Target, a leucine-rich repeat protein from Flavobacterium psychrophilum: MKKLLFLILIPFLGIAQDFTANRINYTITSSTAPFTVKVARNANFTGAAEIPETVAYNSENYAVTAIGESAFEHCNNLTSVTIPNSVTTIGDYFFSDCTG

Starting binder, a 125-residue nanobody (VHH): EVQLVESGGGVVQPGGSLRLSCAASGFTSSSDPQAWYRQAAGIERELIAAILHNGAKIYVDSVKGRFTISRDNSENTMYLQMNSLRAEDTGLYYCARLHFEYDEDGRLLRIHRSWGQGTLVTVSS

Modelled complex:
């Protein structure tokens, strides 16, 4: 009796993925448990940026753990930002390029 | 030479209030973003609130609704009103001033940071 060994090789490339949820752009920082994202570049964001603790993408919940360096670039029309407690890393100039 | 001096720290019971001030002297620009940071024992200094050139306000969730950042540009002074204080609010509070320098294409060239020496807030019963 011969057992057929099926080797299904699915190449998983560690490709950083960007997505938008509720007007905020994110980059996946971990696509395996624990699932994490950072706030990505949101150029010319207008109004209030209320950043959630978690964000759903492709039927998975990602923890928002970081805010990227240029997260709110060109922020002349930004009115407020709320940063959730899940964020442990904040870029030094995430609101850069906010010229008058 | 930019000088930042925090004041208003002290010992307070849980549920109490304090008002921190950050007076700036020397070079000042009313368009520079200003911020409050907090450093608890054994952890990194963390941003808790900021006010941008256009008046936009940034809060971390742990202080939103309890803390209010404000500034008086005519007095070169920034404030942090702290209400409903909790034990986890204990720490050394720093004000900071950030000056963002941009090139002609709008690219960030350099960030100038000025820090105060800090004012201690202790929340204990």
């Amino acid at each position: 009796m011969k057992k057929l060994l099926f080797l299904i090789l699915i190449p998983f490339l560690g490709i950083a993925q960007d997505f938008t949820a509720n007007r905020i752009n994110y980059t996946i920082t971990s696509s395996t448990a624990p699932f994490t994202v950072k706030v990505a570049r949101n150029a010319n964001f207008t109004g209030a940026a209320e950043i959630p603790e978690t964000v759903a993408y492709n039927s998975e919940n990602y923890a928002v753990t970081a805010i990227g360096e240029s997260a709110f670039e060109h922020c002349n029309n930004l009115t407020s930002v709320t940063i959730p407690n899940s964020v442990t890393t904040i870029g030094d100039y995430f609101f850069s390029d906010c010229t008058g | 030479e930019v000088q930042l001096v925090e004041s208003g720290g002290g010992v307070v019971q849980p549920g109490g209030s304090l008002r921190l001030s950050c007076a700036a002297s020397g070079f000042t620009s009313s368009s520079d973003p200003q911020a409050w940071y907090r450093q608890a024992a054994g952890i990194e200094r963390e941003l808790i609130a900021a006010i941008l050139h256009n008046g936009a306000k940034i809060y971390v969730d742990s202080v939103k609704g309890r803390f209010t950042i404000s500034r008086d540009n005519s007095e070169n002074t920034m404030y942090l009103q702290m209400n409903s204080l909790r034990a986890e609010d204990t720490g050394l509070y720093y004000c900071a001033r950030l000056h963002f320098e941009y090139d002609e294409d709008g690219r960030l060239l350099r960030i100038h940071r000025s820090w105060g020496q800090g004012t201690l807030v202790t929340v204990s019963s």

The site comprised a target strand (Ser80 to Ile83), a helical turn (Asp92 to Phe95) and the adjoining loops. Binder residues 57 to 61, running from CDR2 into the framework, paired with the backbone of target Thr79, Val81 and Ile83. Side chains from all three CDRs surrounded target Phe95, and binder Lys64 and Arg113 formed salt bridges with target Glu50 and Asp92, respectively.

All structures and changes in binding reported here were predicted, not measured. Numbering is sequential along each chain rather than by an antibody scheme, and residues are the binder's unless assigned to the target. Each variant was compared with the parent sequence, the best design up to that point.

Per the model, binding after His53 to Asn and Ile58 to Val, both in CDR2, moved upward. Asn53 still lay against target Cys98 and Thr99, without the histidine's hydrogen bond. Val58 kept target Val81, Ile83 and Phe94 but no longer reached Phe95. The smaller side chain may have fitted better beside the paired strands, although neither edit was isolated. This variant became the parent sequence.

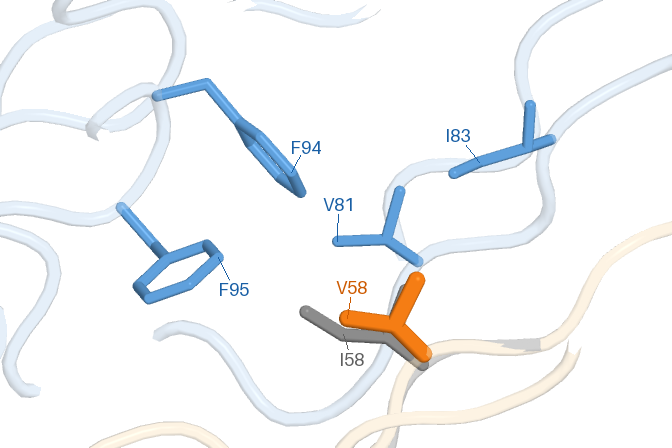
Ile58 to Val, with the old side chain in gray, the new one in orange, and target Val81, Ile83, Phe94 and Phe95 in blue. Dashes in these pictures mark polar contacts in a single prediction; the text follows the consensus of the predictions, so the two can differ.

The model indicated that Leu52 to Trp in CDR2, with Ile111 to His in CDR3, weakened the interface. Trp52 added target Cys98 to its contact with Phe95, and His111 traded packing on target Tyr93 for a hydrogen bond to Asp92. Pro33 and Asn53 lost their packing, suggesting that the indole displaced its neighbors. Neither edit was kept.

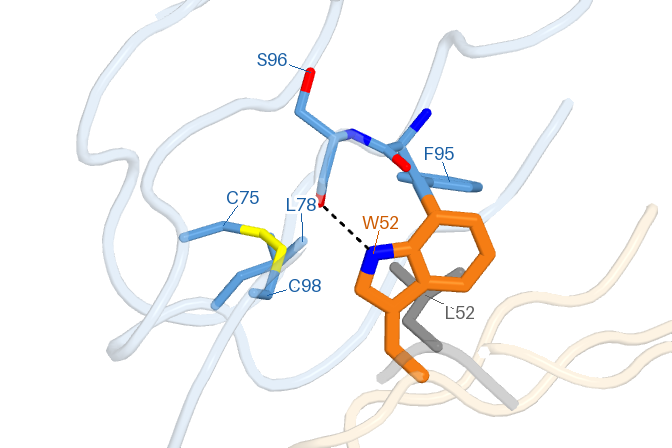
Leu52 to Trp, with target Leu78, Phe95 and Cys98.

For the binder carrying Leu52 to His, Asn54 to Arg and Lys57 to Gln, predicted association was strongly disfavored. Asn54 had hydrogen-bonded to the backbone of target Cys75, Asn76 and Leu78, whereas the long arginine only grazed the surface. His52 gained a bond to the backbone of target Asp97, apparently too little to compensate, and Gln57 preserved the strand pairing. The parent sequence stood.

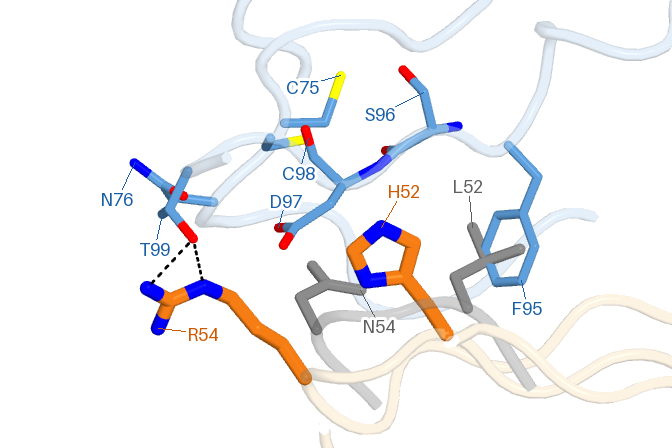
Asn54 to Arg and Leu52 to His, with target Asn76, Phe95 and Asp97.

Modelled binding after Leu52 to Gly and Asn53 to Gly moved neither up nor down. Packing of these positions on target Phe95, Cys98 and Thr99 largely disappeared, perhaps offset as Val58 reached target Phe95 and Asn54 reached target Thr99. The edits were not carried forward.

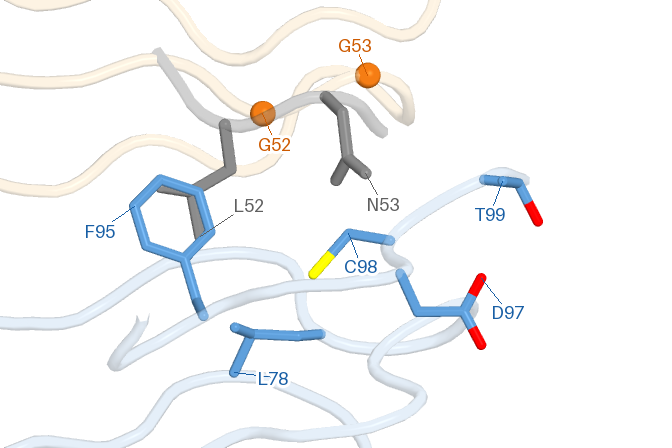
Asn53 to Gly and Leu52 to Gly, with target Phe95, Cys98 and Thr99.

Asn53 to Gly, Lys57 to Leu and Leu109 to Lys together strengthened the modelled interface. Gly53 gave up most of the contact with target Cys98 and Thr99, while Ser31 in CDR1 picked up the latter. Leu57 made the same backbone bonds as the lysine, and position 109 in CDR3 had no steady contact before or after. These contacts did not explain the gain. All three edits entered the parent sequence.

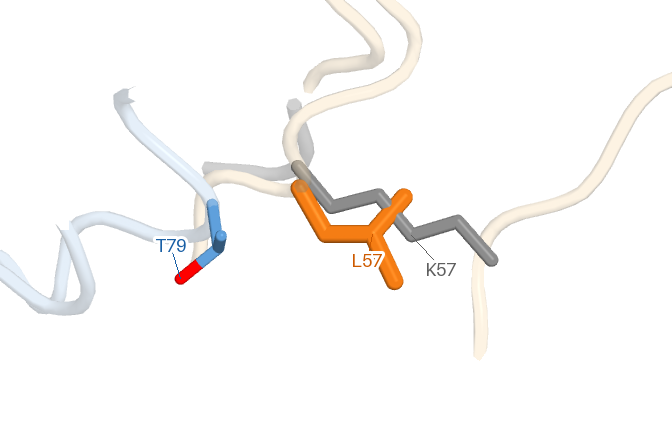
Lys57 to Leu, with target Thr79.

With Leu57 to Asn and Val58 to Trp, computed association was strongly disfavored relative to the parent sequence. The binder adopted a different pose, losing the backbone bonds from position 57 to target Thr79 and Val81, and the valine's packing on target Val81, Ile83 and Phe95. Tryptophan was probably too large to let the strands meet. The variant was discarded.

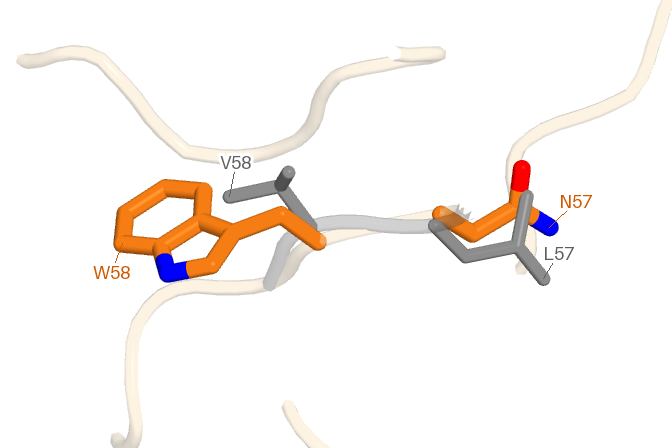
Val58 to Trp and Leu57 to Asn, with the old binder laid onto the new pose and no target residue close enough to draw.

Per the model, binding after Ser31 to Asp, Leu52 to Phe and Asp105 to Tyr stayed about level. Phe52 extended beyond target Phe95 to Leu78, Phe94 and Cys98, but position 31 lost target Thr99 and Asn54 lost its bond to target Asn76. Position 105 in CDR3 remained out of steady contact. Gains and losses may have cancelled, and the parent sequence was retained.

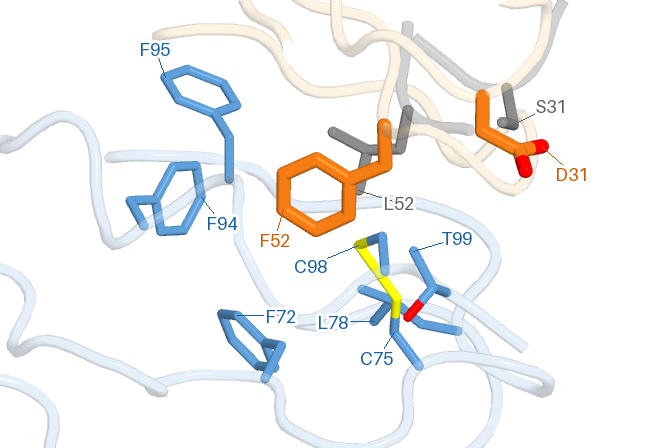
Leu52 to Phe and Ser31 to Asp, with target Leu78, Phe94, Phe95 and Thr99.

The model indicated that Leu52 to Met with Val58 to Trp greatly weakened the interface. The pose changed again, and both residues left their hydrophobic partners for the vicinity of target Cys98. Trp58 was common to both displaced variants, making it the likelier cause. Neither edit was kept.

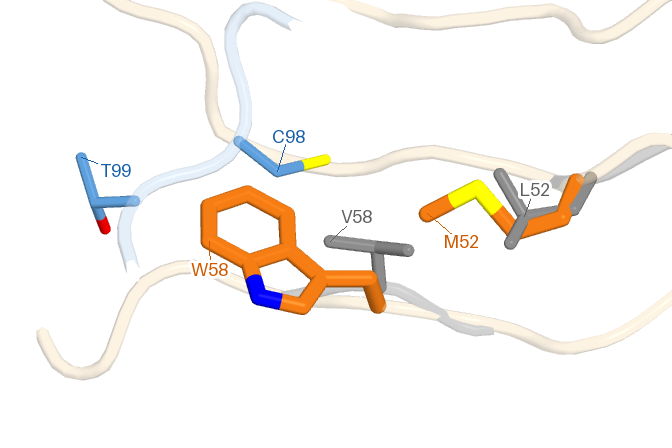
Val58 to Trp and Leu52 to Met, with target Cys98 and Thr99 and the old binder laid onto the new pose.

For the binder carrying Asn54 to Trp and Tyr102 to Trp, predicted association was disfavored. Trp54 still bonded to the backbone of target Cys75 and Leu78, but lost the bonds to Asn76 and Cys98. In CDR3, Trp102 rested on target Ser96, which the tyrosine had only brushed. Added bulk seemingly failed to repay the lost polar contacts, and the variant was set aside.

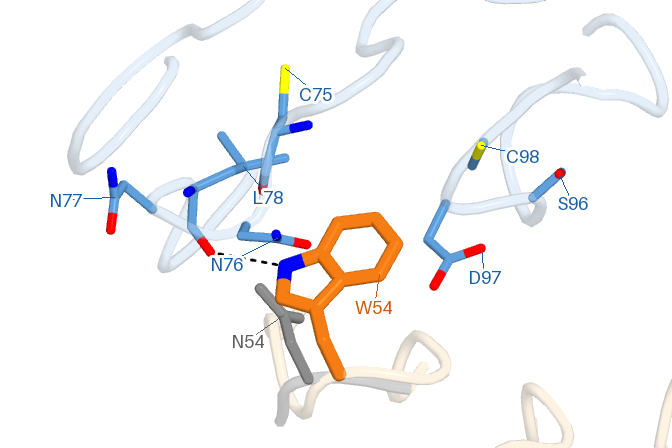
Asn54 to Trp, with target Cys75, Asn76, Leu78 and Cys98.

Computed binding after Tyr102 to Arg and Ile111 to Tyr was essentially unchanged. Arg102 replaced a glancing contact with a salt bridge to target Asp97, and Tyr111 lay on target Tyr93 as the isoleucine had. Salt bridges near solvent often yield little net energy, which may have applied here. The parent sequence stood.

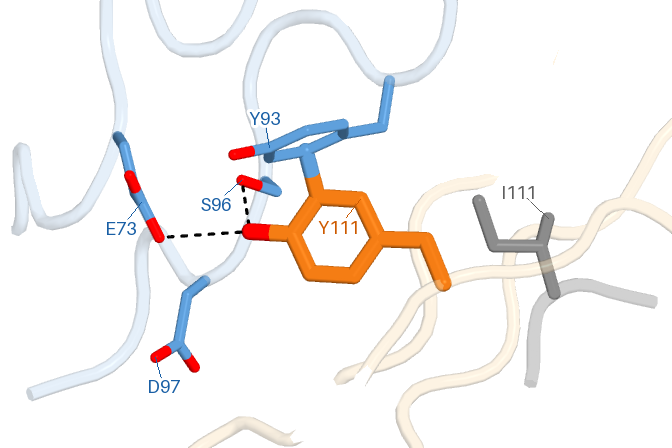
Ile111 to Tyr, with target Tyr93, Ser96 and Asp97.

In the model, Ser31 to Asp, His99 to Gln and Phe100 to Gly left the interface about as strong as before. Asp31 kept the contact with target Thr99, and position 99 had no steady partner either way. Phe100 in CDR3 had only skimmed target Asp92 and Tyr93, so its ring probably contributed little in this parent sequence. The edits were not adopted.

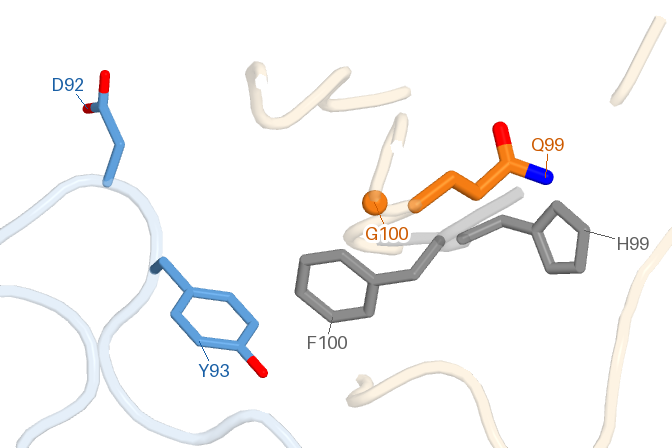
Phe100 to Gly and His99 to Gln, with target Asp92 and Tyr93.

With Ser31 to His and Asn54 to His, predicted association was on par with the parent sequence. His31 lost target Thr99. His54 kept hydrogen bonds to target Cys75 and Leu78, dropped those to Asn76 and Cys98, and bonded through its backbone to target Asp97. This appeared to be an even exchange, and neither edit was carried forward.

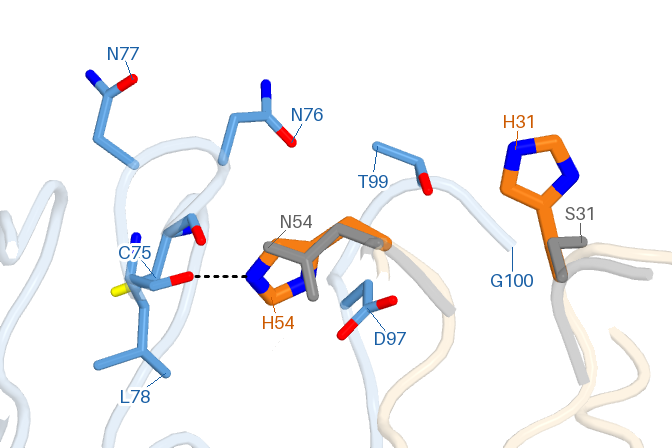
Asn54 to His and Ser31 to His, with target Cys75, Leu78, Asp97 and Thr99.

Per the model, binding after Asn54 to Leu, Ala56 to Trp and Tyr102 to Lys moved sharply downward. The binder could not be placed reliably, so no new contacts could be assigned. Ala56 had sat against target Leu78 and Thr79 at the start of the paired strand, where an indole plausibly lacked room, although leucine also removed the polar side chain at 54. The variant was discarded.

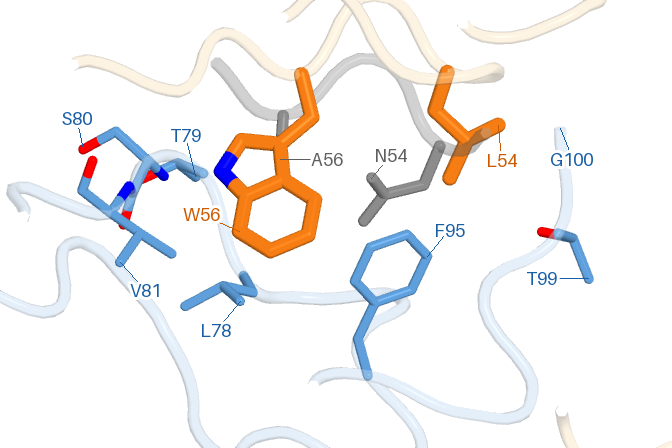
Ala56 to Trp and Asn54 to Leu, with target Leu78, Thr79 and Phe95.

The model indicated that Leu52 to Met with Asn54 to Ala strengthened the interface. Met52 reached target Leu78 and Phe94 as well as Phe95. Ala54 surrendered the asparagine's hydrogen bonds and rested on target Asp97. Meanwhile Gly53 formed a backbone hydrogen bond with target Phe95, on which framework Leu47 and CDR2 Ala50 also closed. A flexible hydrophobic residue followed by two small ones may have let the loop settle more closely. Both edits entered the parent sequence.

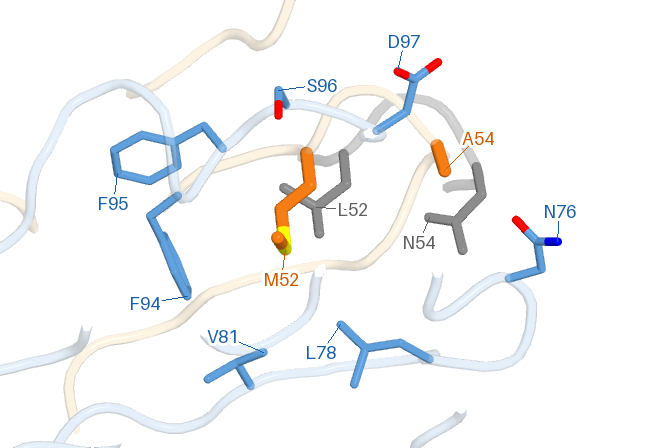
Asn54 to Ala and Leu52 to Met, with target Leu78, Phe94, Phe95 and Asp97.

For the binder carrying Ala56 to Val, Tyr59 to Lys and Arg113 to Asn, predicted association was strongly disfavored. No dependable pose emerged. The original residues had packed on target Leu78 and Thr79, paired with target Val81 and Ile83, and bridged to target Asp92, respectively. Disturbing any of these could have contributed, and the parent sequence was retained.

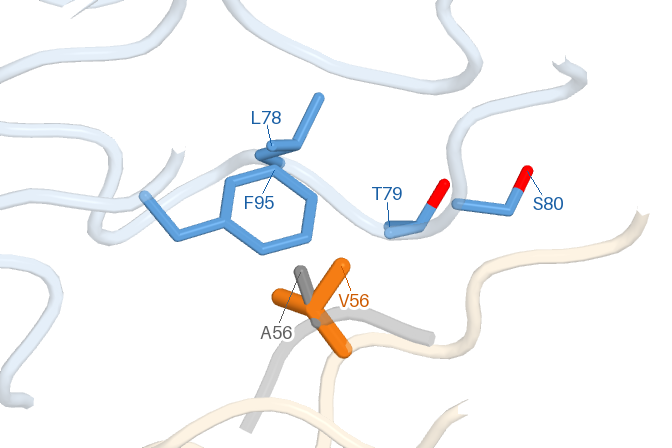
Ala56 to Val, with target Leu78, Thr79, Ser80 and Phe95.

Modelled binding after Ile111 to Trp and Arg113 to Asn moved downward. Trp111 added contact with target Tyr93, but the short, neutral Asn113 lost the salt bridge to target Asp92. The bond from Gly53 to target Phe95 also disappeared. These polar losses probably outweighed the new packing, and neither edit was kept.

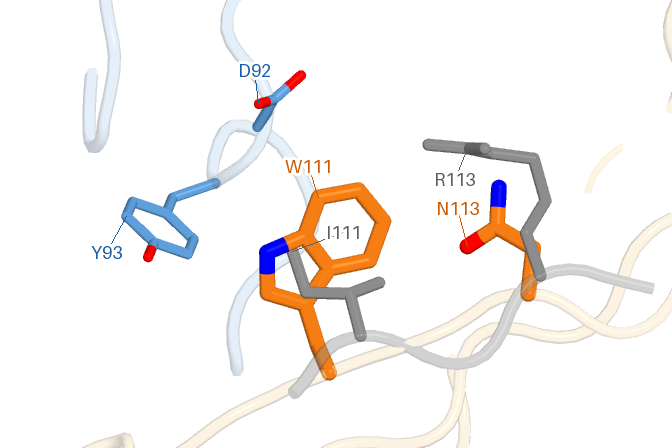
Ile111 to Trp and Arg113 to Asn, with target Asp92 and Tyr93.

In the model, Val58 to Leu with Tyr102 to Val greatly weakened the interface. The binder's placement became uncertain. Tyr102 had made only marginal contact, whereas Val58 had been seated on target Val81 and Ile83, making the edit at 58 the more likely cause. Leucine is longer than valine and lacks the beta branching that favors a strand. The variant was discarded.

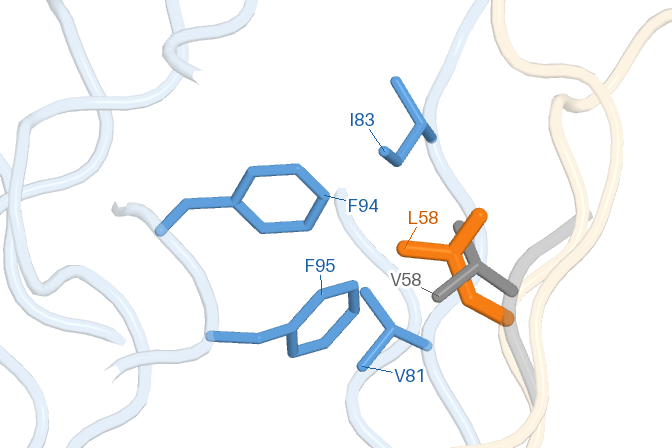
Val58 to Leu, with target Val81, Ile83, Phe94 and Phe95.

The best design overall carried Leu52 to Met, His53 to Gly, Asn54 to Ala, Lys57 to Leu, Ile58 to Val and Leu109 to Lys. Its interface was modelled with confidence, and its predicted binding was far better than that of the starting binder.

Final sequence: EVQLVESGGGVVQPGGSLRLSCAASGFTSSSDPQAWYRQAAGIERELIAAIMGAGALVYVDSVKGRFTISRDNSENTMYLQMNSLRAEDTGLYYCARLHFEYDEDGRLKRIHRSWGQGTLVTVSS

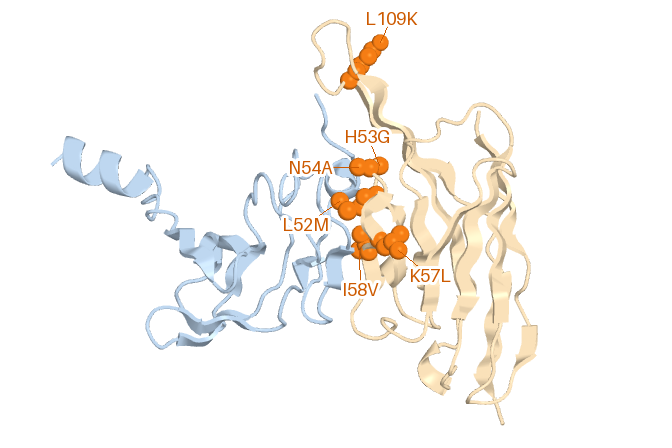
The final complex, with the target in pale blue, the binder in pale orange and the side chains that differ from the start as orange spheres.

Because every variant combined edits, preferences at single positions remained inferences. The predictions favored a binder whose residues 57, 59 and 61 paired through their backbone with target Thr79, Val81 and Ile83, supported by a small alanine at 56 and a compact, beta-branched valine at 58. Around target Phe95 they favored a hydrophobic enclosure of Pro33, Leu47, Ala50, Met52 and Leu98, with small residues at 53 and 54. The best design also kept positive charges at 64 and 113, opposite target Glu50 and Asp92, whereas positions 31, 99, 100 and 105 tolerated the edits tried. The predictions argued against enlarging 56 or 58, placing tryptophan at 52, placing tryptophan or arginine at 54, and removing the charge at 113.